User: A phenylalanine in a loop, flanked by a leucine and a glutamate, stands out at this site on a ribbon-helix-helix CopG domain-containing protein from Leptolyngbyales.

The target is: MPKKGQKKIRGQPEIYDEVKGQVSLSMTRTGVRGLDELAVTLGLSRSEFVEQVGRRFITVLSLEDRETIRQALRQLITVTQDELLGQNLFEGRKPERDRATVLHQQMTQWQHLLSKLGE

The starting nanobody is: QVQLQESGGGLVQAGGSLRLSCAASGRTDSIYAMGWFRKAPGKEREFVAAIFWIGGRTYYADSVKGRFAFSRDNAKNTVYLQMNSLKPEDTAVYYCVAAALDTDSSGKPELGDYWGQGTQVTVSS

Predicted complex (target, then binder):
Amino acid sequence: MPKKGQKKIRGQPEIYDEVKGQVSLSMTRTGVRGLDELAVTLGLSRSEFVEQVGRRFITVLSLEDRETIRQALRQLITVTQDELLGQNLFEGRKPERDRATVLHQQMTQWQHLLSKLGE
Amino acid sequence: QVQLQESGGGLVQAGGSLRLSCAASGRTDSIYAMGWFRKAPGKEREFVAAIFWIGGRTYYADSVKGRFAFSRDNAKNTVYLQMNSLKPEDTAVYYCVAAALDTDSSGKPELGDYWGQGTQVTVSS
Repeated sequence: MPKKGQKKIRGQPEIYDEVKGQVSLSMTRTGVRGLDELAVTLGLSRSEFVEQVGRRFITVLSLEDRETIRQALRQLITVTQDELLGQNLFEGRKPERDRATVLHQQMTQWQHLLSKLGE
Repeated sequence: QVQLQESGGGLVQAGGSLRLSCAASGRTDSIYAMGWFRKAPGKEREFVAAIFWIGGRTYYADSVKGRFAFSRDNAKNTVYLQMNSLKPEDTAVYYCVAAALDTDSSGKPELGDYWGQGTQVTVSS
């Protein structure tokens, strides 16, 4: 049973047994709206969203890092398409077709990740 | 499970142009690439061009680079091969082909290839 006066935070690690303090931030209206939209998408309050970013439960990617990851995924798709174009795409024998099936499934997963990263 | 219908073949003088069309029907959501092959009498079937659904990249045989352009119309599930500066050696039956992720008789994923009936292109000198 939890200790008297403590409330277990639903879905959070028990390392949240720290006392929360108030922190003041100066932000534009656009910035606050963006934070609130992200928090609502994840089912979180503004404060809990910021808490989870600080605890690394939510990962923040810079625009440069996100683009670097997208470029790597596009390169993987391109290299795989180059391999598939040879004998495997339209005229492969059974072993080549089996490999091409695996490679196509991998490209589908990479394309799905690209779409999640905003492409 | 995929049906392909070519059109646009015919007779043309050297230096002329033709546009081939290939319309796909059936389980078109499983297609991930389409291409063109050609077969001339006395020769083996040869690759002409391909386009991948992911990214829309096109590839061409060296013998047609710069003269042929492959494109697609997603709204109509149709691909096109624009053939310019035609030469007598381009004379062949042109086949549309689609690569699709299918299933075998046990339900496992397997690549399938589907071919059209072909369309004749004849380039006179």

How do they meet?

Model: All structures and outcomes here are computational predictions, not laboratory findings. Numbering runs sequentially along each chain, without an antibody scheme.

That phenylalanine is the target's F90, surrounded by binder A33, F37, V97 and A99. The binder's CDR2 lies along the target helix bearing Q81, D82 and L85, while CDR1 and CDR3 reach the helix bearing T101 and H104.

User: What does Y to F at position 32, in CDR1, do?

Model: The design ranks far higher and becomes the current lead. Both rings rest against target L89 and H104, and binder L111 now reaches L89 too. The substitution removes only a hydroxyl, which suggests that a nonpolar ring better suits the space beside that leucine.

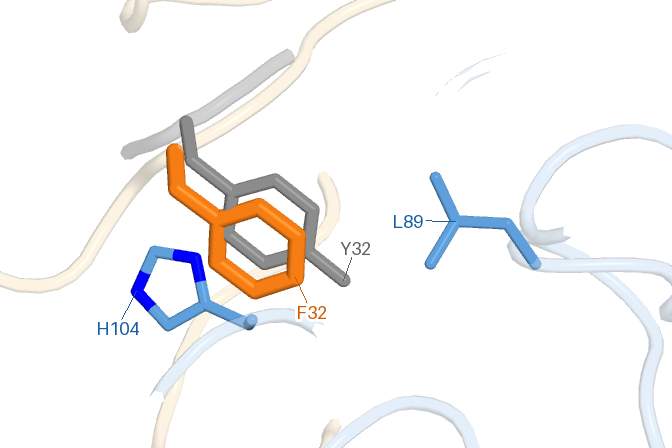
Y to F at binder position 32 beside target L89 and H104, with the old side chain gray, the new one orange and target residues blue. In every panel, a dashed line is a polar contact in that particular model; only those that persist from model to model count as bonds in the text.

User: What about G to I at position 35, I to V at 54 and L to E at 111?

Model: This design ranks far lower, with no reliable placement on the target. In the current lead, G35 grazes target F90, I54 meets target I77, M107 and Q111, and binder L111 lies against target L89 and R97. Crowding, shorter reach or a charge beside L89 could each be responsible.

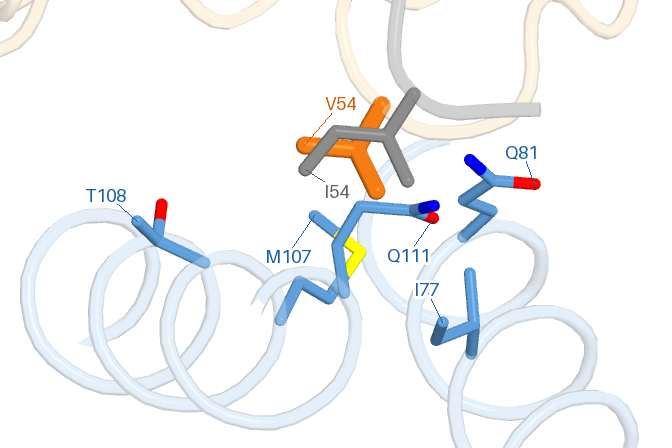
I to V at binder position 54, with target I77, Q81, M107 and Q111.

User: And A to I at position 33, in CDR1, with F to Y at 52, in CDR2?

Model: The pair also ranks far lower, and its pose is uncertain. A33 had touched target F90, while F52 had nestled among target Q81, L84, L85 and L89. Both substitutions add bulk where room may be scarce.

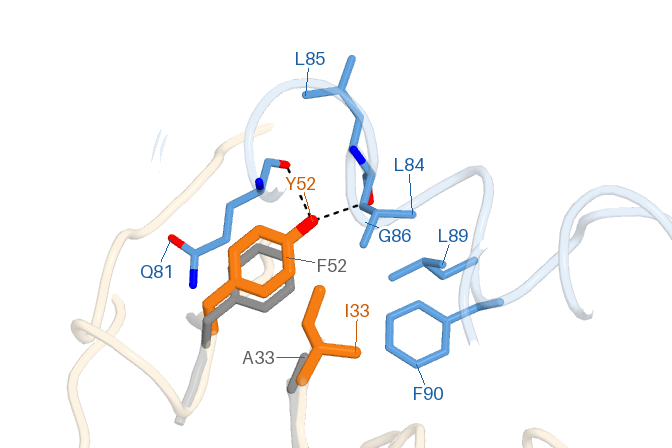
A to I at binder position 33 and F to Y at 52, with target L84, L85, L89 and F90.

User: How does F to Y at position 52 fare alone?

Model: It ranks lower than the current lead. Tyrosine hydrogen-bonds to the backbone of target L84 and L85 but loses the snug contact with L85, and binder A50 leaves target F90. The new bonds apparently do not repay the disturbed fit. The previous design's steeper fall suggests that isoleucine at 33 added harm.

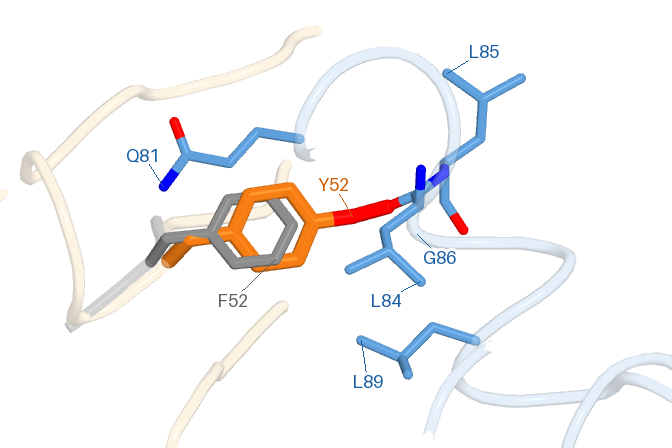
F to Y at binder position 52, with target Q81, L84, L85 and L89.

User: What happens with L to Y at position 111, in CDR3?

Model: The ranking is about level, so the current lead stays. Tyrosine keeps leucine's contacts with target L89 and R97 and adds A100. A hydrogen bond to the target's L89 backbone replaces one from the binder's backbone to target T101, perhaps an even trade.

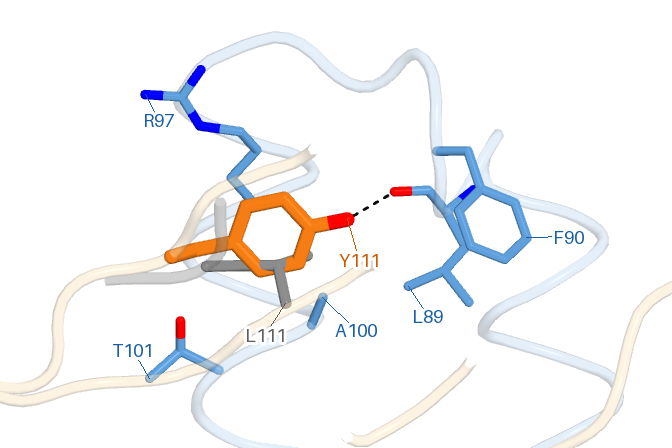
L to Y at binder position 111, with target L89, R97, A100 and T101.

User: And L to M at position 101, also in CDR3, with L to F at 111?

Model: Again the rank hardly moves, and neither is kept. Methionine extends leucine's reach from target T101 to H104, while phenylalanine adds target A100 but loses the backbone bond to T101. This patch seems to accept larger side chains without rewarding them.

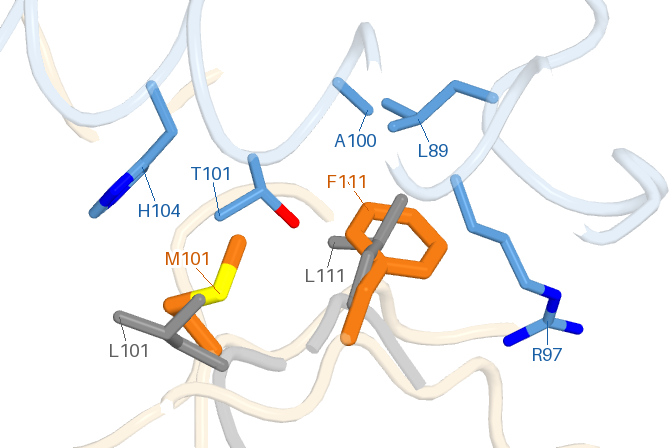
L to M at binder position 101 and L to F at 111, with target L89, R97, T101 and H104.

User: What about Y to M at position 59, in CDR2?

Model: It ranks about the same, leaving the current lead in place. Tyrosine touched target Q81, D82 and L85 and hydrogen-bonded to D82. Methionine keeps only L85, which binder F47 now also meets. The bond to D82 therefore looks dispensable here.

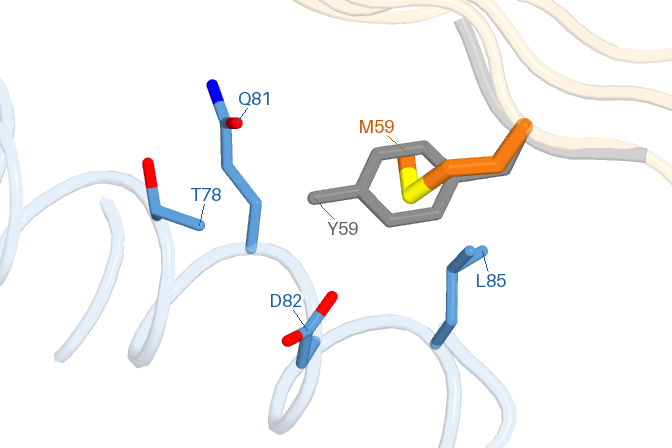
Y to M at binder position 59, with target Q81, D82 and L85.

User: How about A to E at position 50, in CDR2?

Model: The design is roughly tied with the current lead and is not carried forward. Glutamate retains alanine's contact with target F90, adds L85 and hydrogen-bonds to the G86 backbone. Binder F52 loses target L89, however, which may offset those gains.

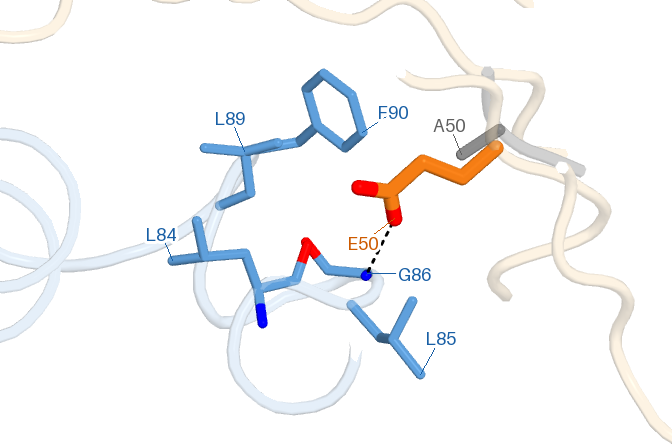
A to E at binder position 50, with target L85, G86 and F90.

User: What follows from F to H at position 52, A to G at 99 and L to N at 111?

Model: Together they rank far lower, and no dependable pose emerges. All three original residues touched target L89, and A99, in CDR3, also met F90. Smaller or more polar replacements plausibly strip away that leucine's hydrophobic surroundings, though their effects cannot be separated.

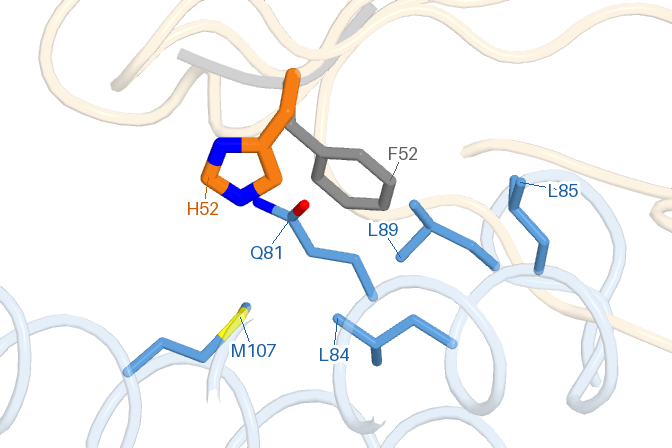
F to H at binder position 52, laid onto the earlier design's pose, with target Q81, L84, L85 and L89.

User: And F to N at position 32, P to S at 109 and L to T at 111?

Model: A far lower rank results, without a trustworthy binding arrangement. F32 and L111 had both covered target L89, while P109, in CDR3, only brushed target T101 and Q105. Lost nonpolar surface is one possible cause, and a looser loop without proline is another.

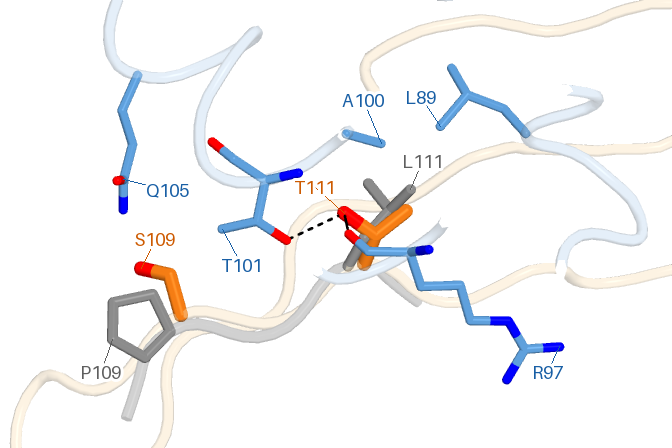
P to S at binder position 109 and L to T at 111, with target L89, R97, T101 and Q105.

User: What about A to D at position 50, F to L at 52 and P to M at 109?

Model: This combination ranks far lower. Leucine keeps target Q81, L84 and L85 but falls short of L89. Aspartate puts a charge against target F90, where alanine sat, and methionine remains as peripheral as proline. Binder R57 also loses its hold on target T78. No single substitution can be blamed.

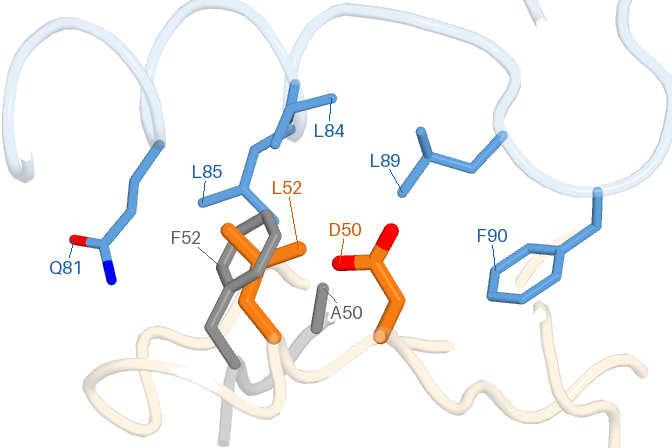
A to D at binder position 50 and F to L at 52, with target L84, L85, L89 and F90.

User: What does A to N at position 99 do?

Model: Its rank is essentially unchanged, and alanine stays. Asparagine keeps target F90 but gives up L89. Binder F32 also loses L89, and binder Y59 loses its bond to target D82. The contacts do not explain why these losses cost so little.

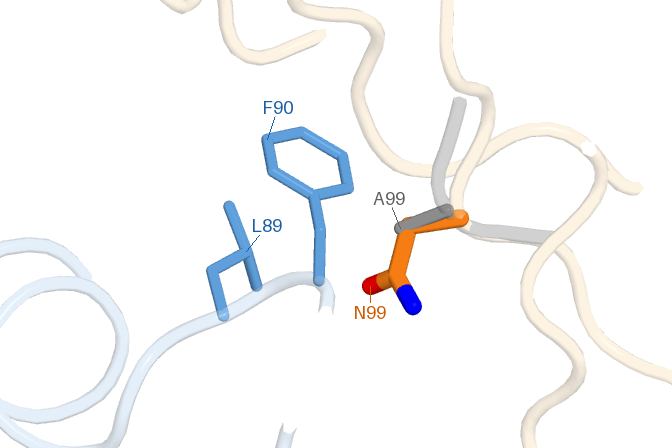
A to N at binder position 99, with target L89 and F90.

User: And M to N at position 34, in CDR1, with D to N at 113, in CDR3?

Model: This design ranks higher and becomes the current lead. Position 34 only skims target F90, before and after. N113 keeps aspartate's contact with F90 and adds hydrogen bonds to the backbone of target L89 and F90. An amide can donate to backbone carbonyls, as a charged aspartate cannot. That may explain the gain, although neither substitution appears alone.

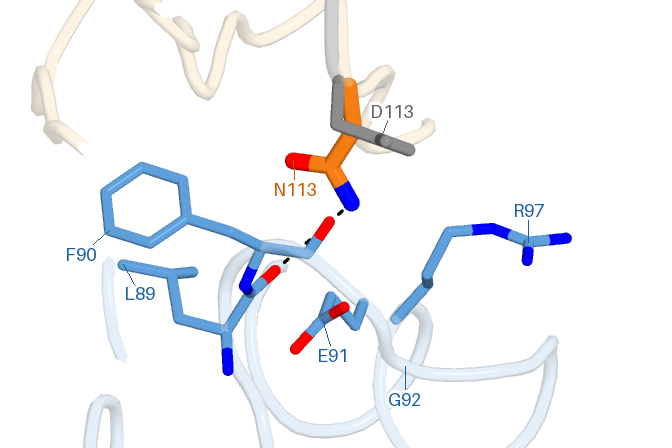
D to N at binder position 113, with target L89, F90 and E91.

User: What about N to S at position 34, L to I at 101 and D to T at 104?

Model: The three rank higher and are carried forward as the current lead. S34 stays marginal, and binder position 104, in CDR3, has no persistent target contact either way. Isoleucine at 101 meets target H104 where leucine met T101, which binder P109 now covers. Binder L111 regains target L89, lost in the previous design, while binder I54 lets go of target I77, Q81 and M107. CDR3 may sit better, but the credit cannot be divided.

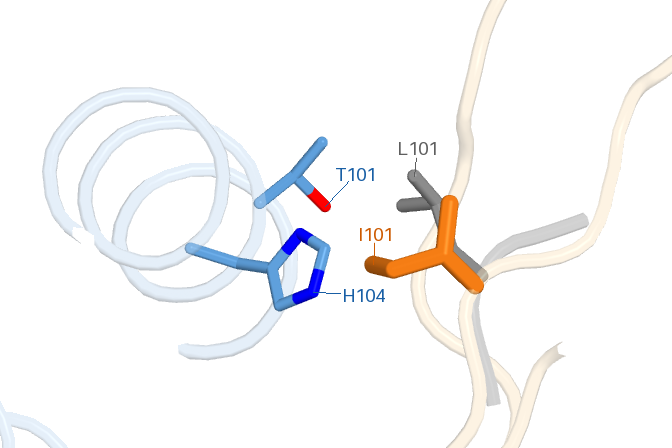
L to I at binder position 101, with target T101 and H104.

User: How do Y to L at position 59, V to I at 97 and I to V at 101 fare?

Model: They rank far lower than the current lead. Leucine keeps target L85 but loses Q81 and the bonds to D82, while valine at 101 still meets target H104. Isoleucine at 97, in CDR3, touches target F90 as valine did, yet binder A33 and A50 lose that ring. Since methionine at 59 was tolerated earlier, crowding around F90 is a plausible contributor.

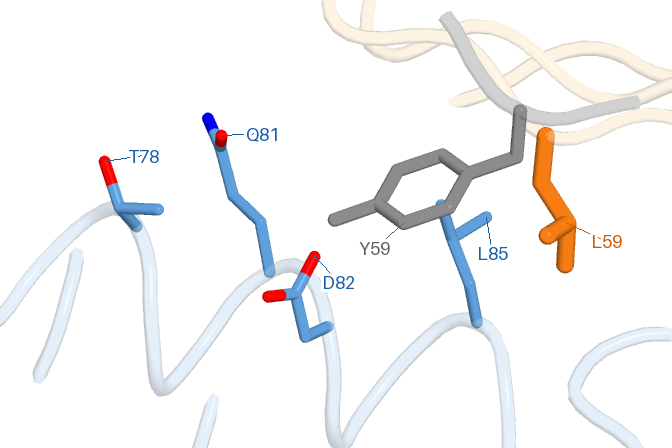
Y to L at binder position 59, with target Q81, D82 and L85.

User: What about F to V at position 52?

Model: On its own it ranks far lower, and the model cannot place the binder with confidence. Phenylalanine spanned target Q81, L84, L85 and L89. A short, branched valine probably cannot fill that hollow.

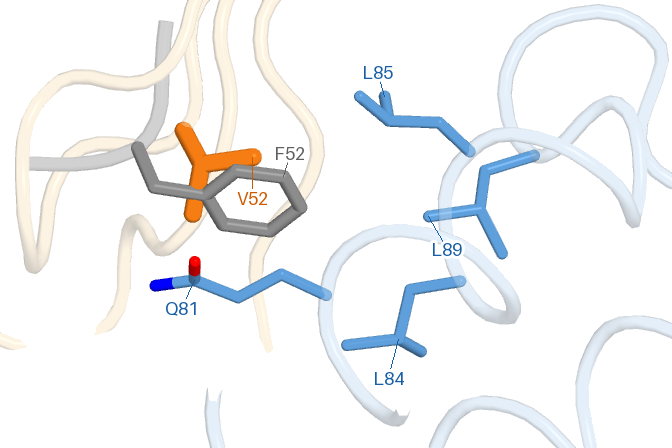
F to V at binder position 52, with target Q81, L84, L85 and L89.

User: And I to S at position 54, Y to H at 59 and V to I at 97?

Model: The design ranks lower. Serine only grazes target Q81 and Q111, where isoleucine pressed against Q111. Histidine retains target L85 but loses Q81 and D82. With isoleucine at 97, binder A33 again loses target F90, consistent with crowding, though the other substitutions may matter as much.

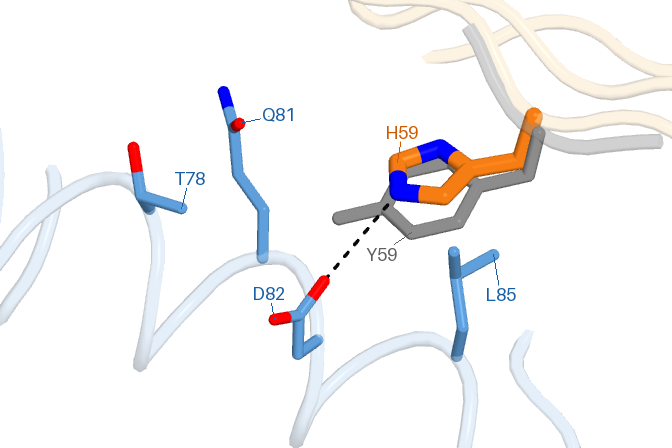
Y to H at binder position 59, with target Q81, D82 and L85.

User: Which design is best overall?

Model: The current lead, which carries Y to F at position 32, M to S at 34, L to I at 101, D to T at 104 and D to N at 113. It ranks far higher than the start, with a moderately confident predicted interface.

Its sequence is: QVQLQESGGGLVQAGGSLRLSCAASGRTDSIFASGWFRKAPGKEREFVAAIFWIGGRTYYADSVKGRFAFSRDNAKNTVYLQMNSLKPEDTAVYYCVAAAIDTTSSGKPELGNYWGQGTQVTVSS

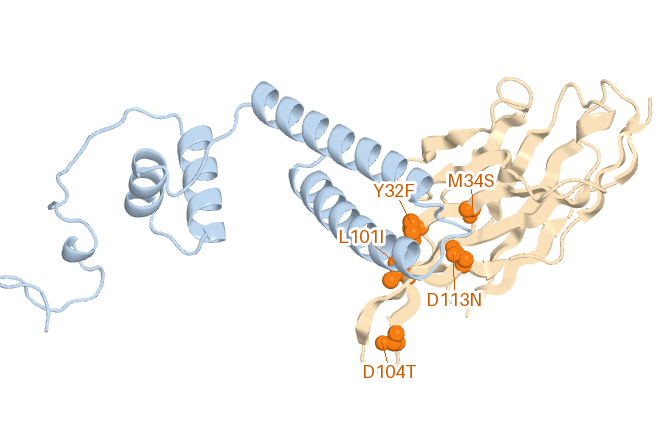
The final complex, with the target pale blue, the binder pale orange and side chains that differ from the start as orange spheres.

User: What does this target want from a binder?

Model: The predictions favor a close, largely hydrophobic fit around target L89 and F90. The clearest preferences are phenylalanine at binder position 32, against target L89 and H104, and at 52, among target L84, L85 and L89. Compact binder A33 and V97, with framework F37 and W115, enclose target F90. Designs with a neutral amide at 113, bonding to the target loop's backbone, and isoleucine at 101, beside target H104, rank higher, though both came with other substitutions.

At the edges, binder R45 and R57 form salt bridges with target E91 and D82, respectively, but neither was varied. Binder position 59 accepts tyrosine or methionine against target L85, and 111 accepts leucine or an aromatic ring.

The predictions disfavor a ring hydroxyl at 32 or 52 and a small side chain at 52. Less certainly, they advise against extra bulk at 33 or 97 and glutamate, asparagine or threonine at 111. Added hydrogen bonds seem worthwhile only when the hydrophobic fit survives.